Student: The target is an ACT domain-containing protein from Actinomycetes: MTPAFGMAVTRQEDWRMAHDGDIQGTRSGSGPTSPGEPGLRHMTSTPAARPQNLRVLEGRFVLGRVSDISAVAADTDLLALVLGPDGGAAMLRDDTAENGWAALWNGDDAHDPEATGMLSAIVAPLAAGELPVWTAASYDGDLVLVPADRLEEAVGMLRRAGHQVAM

The starting nanobody is: QWQLVESGGGLVQAGGSLRLSCTASGFAVGSVGMGWYRQTAGNEREWVAWISSSGGTSYADSVKGRFTISRDNAKNTVYLQMNSLKPEDTAVYYCAALDYDYRTHPILVYWGQGTPVTVSS

Structure prediction before any mutation:
Amino acid sequence: MTPAFGMAVTRQEDWRMAHDGDIQGTRSGSGPTSPGEPGLRHMTSTPAARPQNLRVLEGRFVLGRVSDISAVAADTDLLALVLGPDGGAAMLRDDTAENGWAALWNGDDAHDPEATGMLSAIVAPLAAGELPVWTAASYDGDLVLVPADRLEEAVGMLRRAGHQVAM
Amino acid sequence: QWQLVESGGGLVQAGGSLRLSCTASGFAVGSVGMGWYRQTAGNEREWVAWISSSGGTSYADSVKGRFTISRDNAKNTVYLQMNSLKPEDTAVYYCAALDYDYRTHPILVYWGQGTPVTVSS
């Protein structure tokens, strides 16, 4: 059974749209951390615009182009499959990978798909720390992958930016 | 250097059973996702069953409840137990495996040469 083209395929079985998917700009908890503060901010610790609850998913993941979409789509170790104009790429669990990736998930608090700034609030502190990332957005949340050997560094950056990260 | 060799196909009456075997060389069967496809003349290969390296299984709707995939790491072999066979199960059955060494090449699918199954009515 082949999943529909043009959709990310994940093996998370509890996909839900949250009942509390508020418009992003109307959330009461999204206010600035220091309203009216004068002066310059330090570039190494910029608070997140949208603080979120993140979870480090169990396992280590590999990324790659796929030669056969249907075989990868059938594998229950599949985390995400992205179909582009020139073929597919997959994120698969492989706990034996030497230089694999760790995955962060913000979808335990499922989000309105039209909410703005959710992914950028995660990736901007990581980009400021010069970590490579891979991402896949889905209906209920976003996956953000960082090099597994830099996971503690990434978690530190995200916590300093105001996110909660469950290990 | 990776090779997959299928066996166990043949002629069987409707309602009967067969067990297909796929013996791997060059890698351990528990280290990668593996599974079975089938193909009839003039058609694309159809996915049948899959077992991930972690042991999770999945099946096409047309075979759920009748087919079971399993593996025996000691024999380096993946099996497809096919019960309650129907004439529409007639096909050449192919074993497939994913190569997860992604740093230097795409995720590759290795195929066996196939084993024919004929289910007579």
């Amino acid at each position: 059974m082949t999943p529909a083209f043009g959709m990310a395929v994940t093996r998370q079985e509890d996909w839900r749209m949250a009942h509390d998917g508020d418009i992003q700009g109307t959330r009461s908890g999204s206010g600035p951390t220091s309203p009216g503060e004068p002066g310059l901010r330090h570039m190494t610790s910029t608070p997140a615009a949208r603080p979120q609850n993140l979870r480090v998913l169990e396992g280590r993941f590999v990324l790659g182009r796929v030669s056969d979409i249907s075989a990868v789509a059938a594998d229950t170790d599949l985390l995400a499959l992205v179909l582009g104009p020139d073929g597919g790429a997959a994120m698969l669990r492989d706990d034996t990978a030497e230089n694999g990736w760790a995955a962060l998930w913000n979808g335990d608090d499922a989000h309105d798909p039209e909410a703005t700034g959710m992914l950028s609030a995660i990736v901007a502190p990581l980009a400021a720390g010069e970590l490579p990332v891979w991402t896949a957005a889905s209906y209920d949340g976003d996956l953000v992958l960082v090099p597994a050997d830099r996971l503690e560094e990434a978690v530190g950056m995200l916590r300093r930016a105001g996110h909660q990260v469950a290990m | 250097q990776w090779q997959l060799v299928e066996s166990g196909g043949g002629l069987v009456q409707a309602g009967g059973s067969l067990r297909l075997s796929c013996t791997a060389s060059g890698f351990a069967v528990g280290s990668v996702g593996m599974g079975w496809y089938r193909q009839t003349a003039g058609n694309e290969r159809e996915w049948v069953a899959w077992i991930s390296s972690s042991g999770g299984t999945s099946y096409a709707d047309s075979v759920k409840g009748r087919f079971t995939i399993s593996r025996d790491n000691a024999k380096n072999t993946v099996y497809l137990q096919m019960n309650s066979l129907k004439p529409e199960d007639t096909a050449v059955y192919y074993c497939a495996a994913l190569d997860y060494d992604y740093r230097t090449h795409p995720i590759l699918v290795y195929w066996g040469q196939g084993t024919p199954v004929t289910v007579s009515s």

All structures and binding changes here are computed predictions rather than measurements.

What happens in the first round, with Y100S, numbering sequentially along the chain?

Tutor: Predicted binding is reduced, so the start remains the working design. In CDR3, Y100 rests against the target's D94, whereas serine only grazes target residues V62, L92 and D94. The binder's L98 gains contact with the target's D75, but that apparently cannot make up for the missing ring.

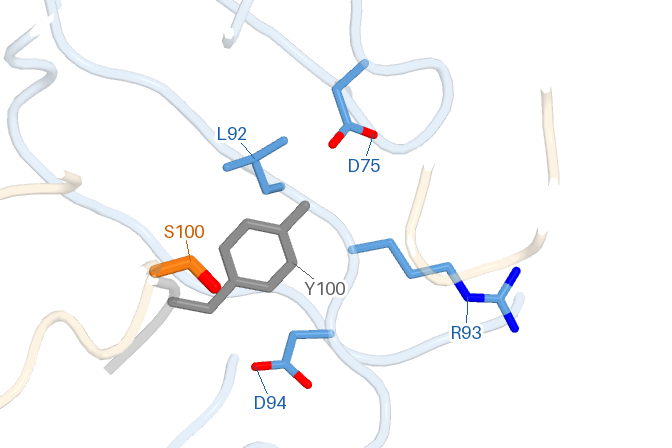
Y100S near target D75, L92, R93 and D94, with the old side chain gray, the new one orange and target residues blue. Only one of the repeated predictions is pictured each time, with dashes for its possible hydrogen bonds; the text follows the consensus of the predictions, so the two can differ.

Student: What about I107T, also in CDR3?

Tutor: It reduces predicted binding and is set aside. I107 lies against target G64, R65 and V66, while its backbone hydrogen-bonds to those of R65 and S67. The variant cannot be placed reliably, but a smaller, more polar side chain plausibly covers this strand less well.

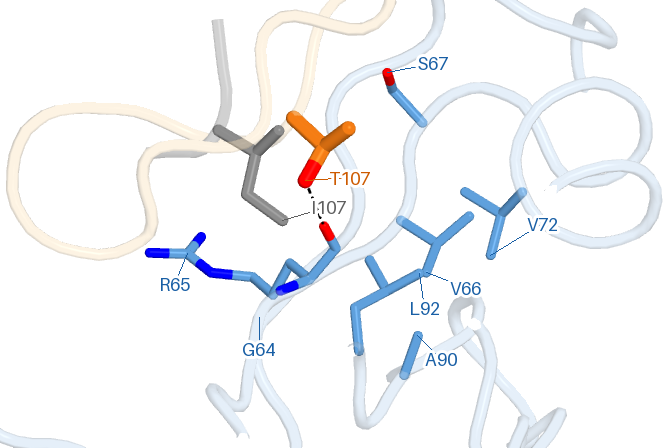
I107T beside target G64, R65, V66 and S67.

Student: And S53F with S54K, in CDR2?

Tutor: Predicted binding is greatly reduced, so both serines stay. Each hydrogen-bonds to the target's D77. Larger residues may crowd that aspartate despite lysine's favorable charge, though there is no dependable structure to check, and neither replacement can be blamed alone.

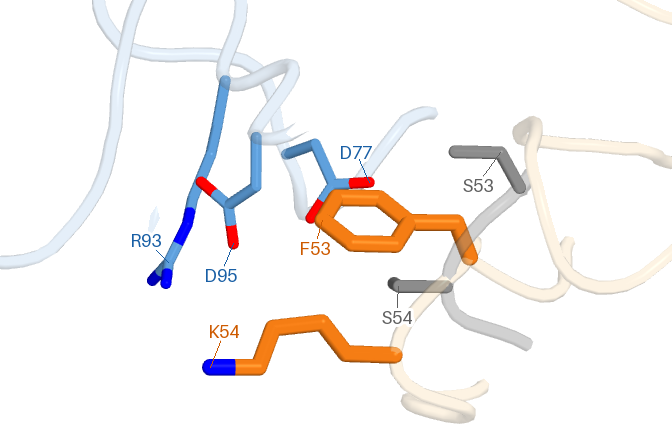
S53F and S54K with target D77, R93 and D95.

Student: How does I107F fare?

Tutor: Predicted binding is improved, and F107 enters the working design. It keeps isoleucine's backbone hydrogen bonds, and its ring now reaches target V62, L63, A90 and L92. A larger nonpolar side chain probably fills this hydrophobic patch better, which also fits the threonine result. The binder's S52 gains a hydrogen bond to target D77 as well.

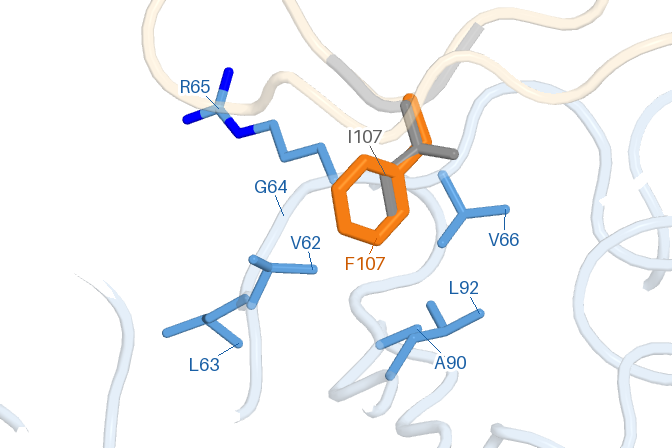
I107F among target V62, L63, G64, A90 and L92.

Student: What comes of S58E in CDR2 with R103Q in CDR3?

Tutor: The pair reduces predicted binding and is dropped. S58 hydrogen-bonds to the backbone of target A74, while glutamate instead leans on target T76. R103 forms a salt bridge with target E98, whereas neutral glutamine finds no lasting partner. The binder's Y102 also loses a hydrogen bond to the backbone of target N99. Any of these losses could matter.

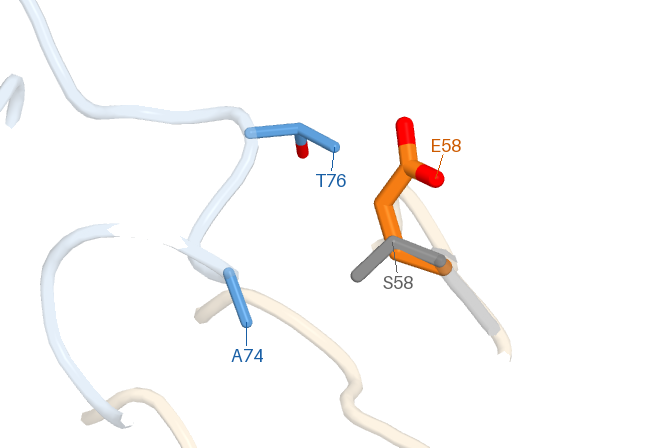
S58E next to target A74 and T76.

Student: The next round combines L98D and V109I in CDR3. What follows?

Tutor: Predicted binding is sharply reduced, and neither is kept. The binder's L98 touches target V72, and its V109 touches target D68. The variant's placement is uncertain. Putting a negative charge against a valine, on an already acidic surface, seems costly, but the bulkier isoleucine may contribute too.

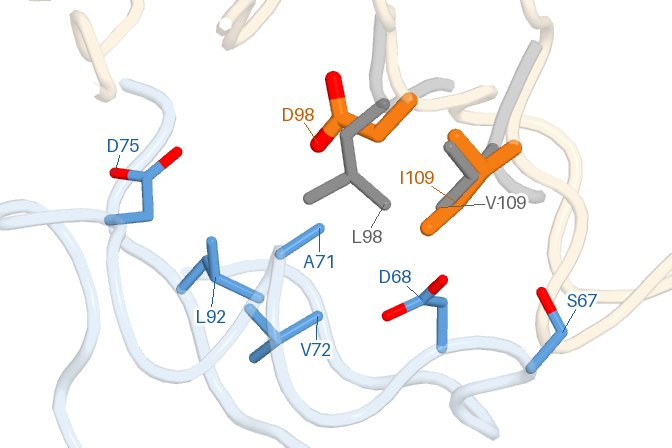
L98D and V109I laid onto the earlier design's pose, near target D68, A71, V72 and D75.

Student: How about S52V in CDR2 with Y100M in CDR3?

Tutor: This greatly reduces predicted binding, so the working design stands. S52 hydrogen-bonds to target T76 and D77, and Y100 now meets target V62 and D94 while hydrogen-bonding to D75. Both replacements remove a hydroxyl group, which could explain the result, although the new contacts cannot be modelled with confidence.

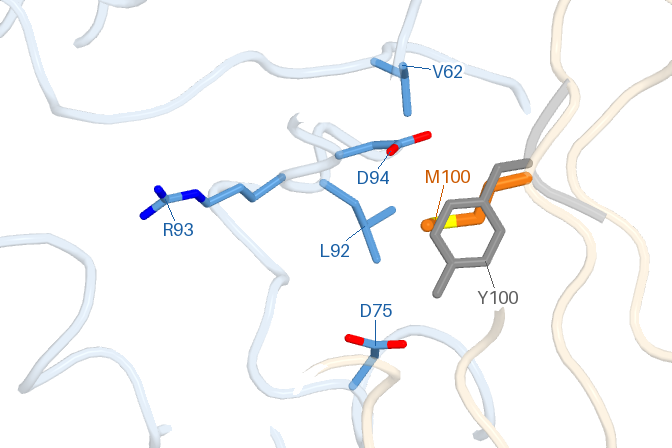
Y100M near target V62, D75, L92 and D94.

Student: And G56I with S58W, both in CDR2?

Tutor: Predicted binding is again strongly reduced, and both are discarded. G56 only brushes target T76, and S58 bonds to the backbone of target A74. No trustworthy arrangement emerges for the variant, so it is only an inference that this stretch lacks room for so much bulk.

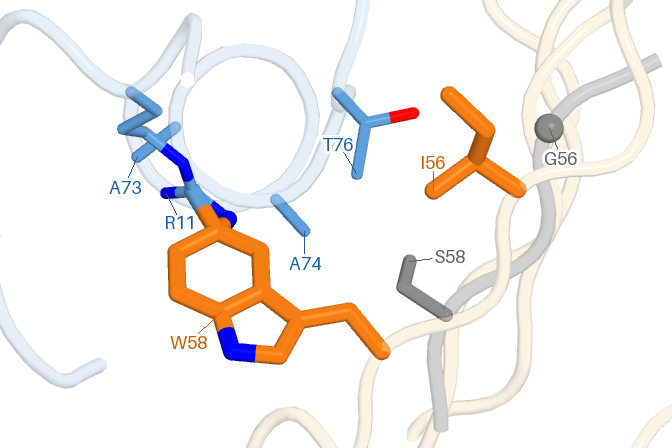
G56I and S58W with target R11, A73, A74 and T76.

Student: What do S53A in CDR2 and D99R in CDR3 do together?

Tutor: They improve predicted binding, and both are carried forward. Alanine gives up serine's hydrogen bond to target D77, and binder position 99 has no persistent target contact before or after. Nearby, the binder's Y100 gains contact with target L63, including a hydrogen bond to its backbone, and Y102 bonds to target D94 instead of N99. The binder's S52 loses its bond to D77, and P106 eases away from target R65. Arginine might suit the acidic target or reshape CDR3, but the contacts don't show which replacement helps.

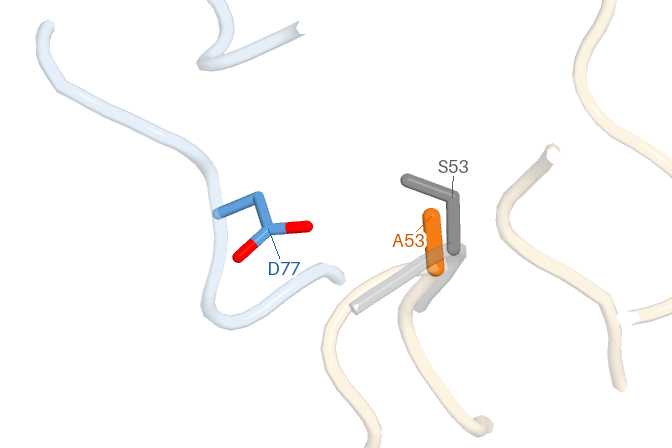
S53A beside target D77.

Student: What about P106T in CDR3?

Tutor: Predicted binding is improved, so T106 joins the working design. Proline by now scarcely reaches target R65, whereas threonine sits against it, although the binder's F107 loses contact with target L63. Removing proline's rigid ring may let the loop settle along the target strand.

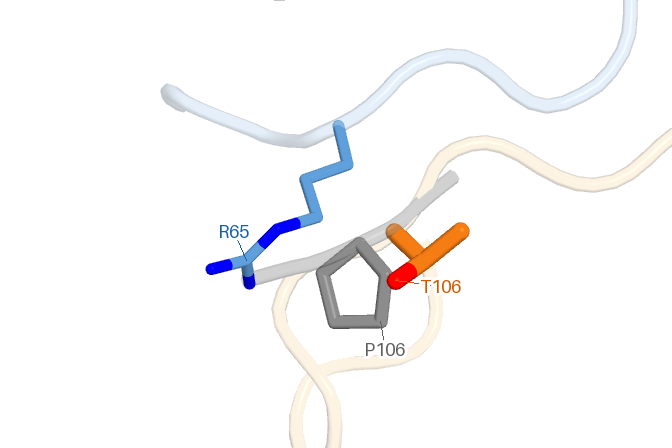
P106T beside target R65.

Student: How does W50Y in CDR2 turn out?

Tutor: Predicted binding is essentially unchanged, and W50 stays. Tyrosine preserves the contacts with target A74 and D75, including the hydrogen bond to D75, but loses A71, which the binder's V109 picks up. Framework Y37 loses hydrogen bonds to target S70 and A71, and T106 slips off target R65. Either aromatic hydrogen-bond donor seems to serve here.

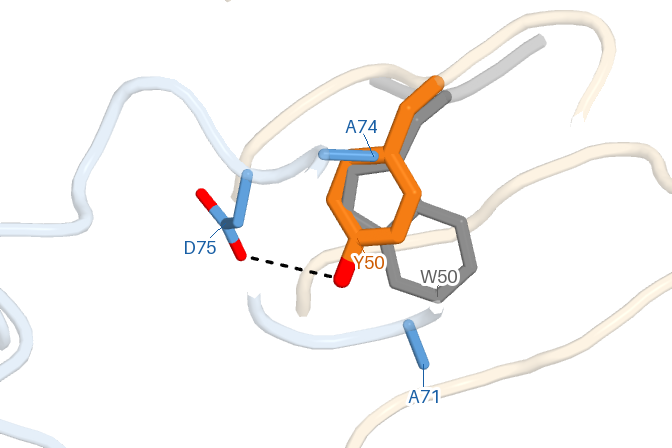
W50Y with target A71, A74 and D75.

Student: And H105G with F107S, in CDR3?

Tutor: Predicted binding is greatly reduced, so neither is adopted. Glycine retains histidine's backbone hydrogen bond with target R65. Serine still bonds to target R65 and S67, but the ring's contacts with V62, G64, A90 and L92 vanish. The binder's T106 also leaves R65, while Y102 gains target V62. The lost ring is a likely cause, though this pair cannot isolate it.

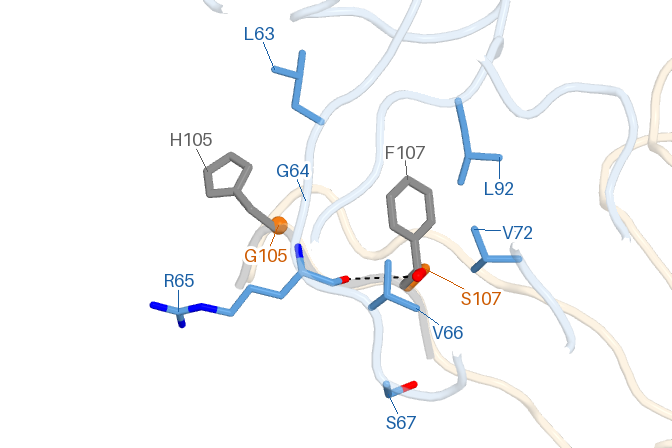
H105G and F107S along target L63, G64, R65, V66 and S67.

Student: What is the effect of Y102N, in the same loop?

Tutor: It leaves predicted binding about unchanged, and the working design keeps Y102. Tyrosine hydrogen-bonds to target D94, while asparagine makes no consistent contact, suggesting that this bond adds little.

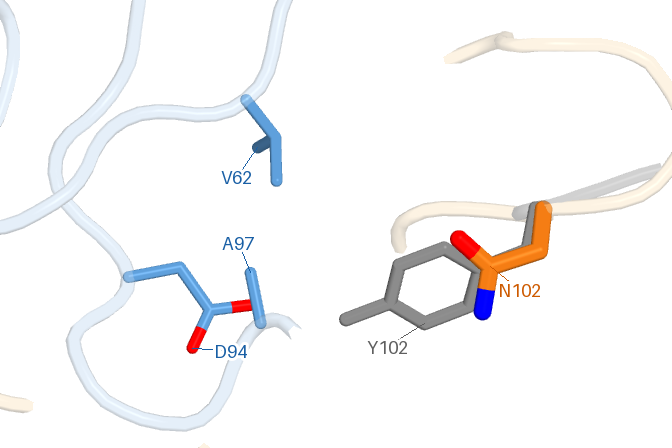
Y102N near target V62, D94 and A97.

Student: What happens with G33N in CDR1 and S54Y in CDR2?

Tutor: Predicted binding is much reduced, and the pair is left behind. Where glycine hardly meets target D75, asparagine hydrogen-bonds to D75 and D77. Tyrosine lies against target D77, R93 and D95 and bonds to the backbone of D95. However, S54's hydrogen bonds to D77 disappear, and the binder's S52 loses its hold on target T76 and D77. The new contacts apparently cannot replace that serine network, though the two replacements' effects remain entangled.

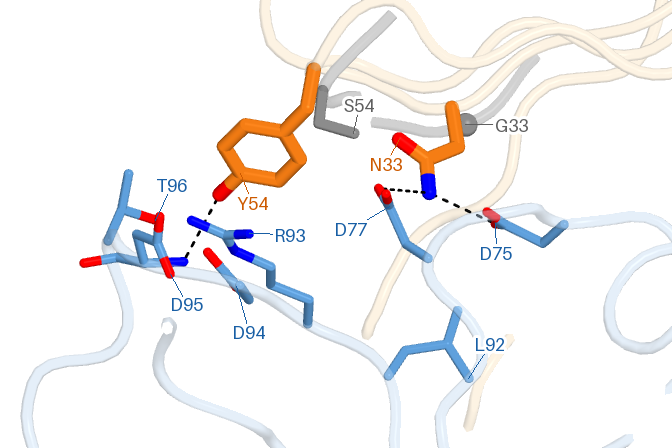
G33N and S54Y among target D75, D77, R93 and D95.

Student: And F107S by itself?

Tutor: Predicted binding is greatly reduced, so F107 remains. Serine keeps the backbone hydrogen bonds to target R65 and S67 but uncovers V62, G64, A90 and L92, and the binder's T106 again loses R65. This replacement is thus enough for a large drop without H105G, probably because backbone pairing needs hydrophobic burial beside it.

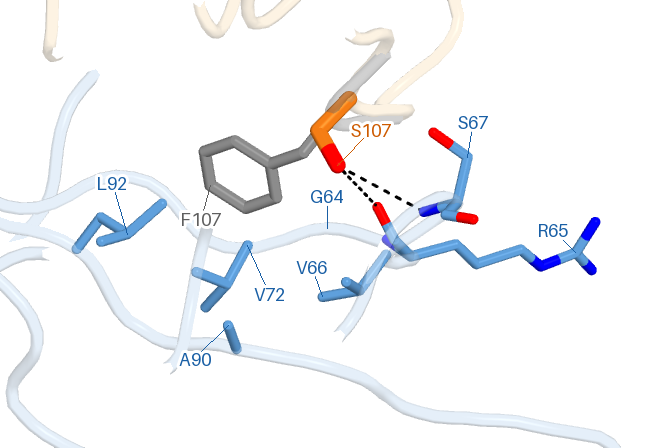
F107S with target G64, R65, S67, A90 and L92.

Student: Which design comes out best overall?

Tutor: The one carrying S53A, D99R, P106T and I107F. Its predicted binding is greatly improved over the start, and its interface is modelled with confidence. Its sequence is: QWQLVESGGGLVQAGGSLRLSCTASGFAVGSVGMGWYRQTAGNEREWVAWISASGGTSYADSVKGRFTISRDNAKNTVYLQMNSLKPEDTAVYYCAALRYDYRTHTFLVYWGQGTPVTVSS

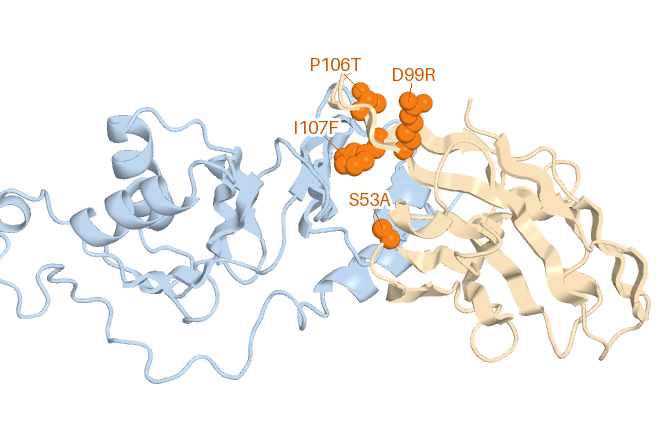
The whole final complex, with the target pale blue, the binder pale orange and side chains that differ from the start as orange spheres.

Student: So what does this target want from a binder?

Tutor: The predictions favor a CDR3 whose backbone pairs with target R65 and S67, with a large hydrophobic side chain at binder position 107 covering target V62, A90 and L92. Phenylalanine does best of those tried. Nearby in the binder, threonine is preferred to proline at 106, and tyrosine to serine at 100.

In CDR2, they favor small hydrogen-bonding residues at 52, 54 and 58, facing target T76, D77 and A74. That evidence comes from paired replacements, as does the support for the binder's nonpolar L98 and for A53 with R99. Binder position 50 accepts tryptophan or tyrosine, and 102 tolerates asparagine.

The predictions argue against small polar residues at binder position 107 and, less certainly, against extra negative charge at 58 or 98 and bulky side chains at 53, 54, 56 or 58.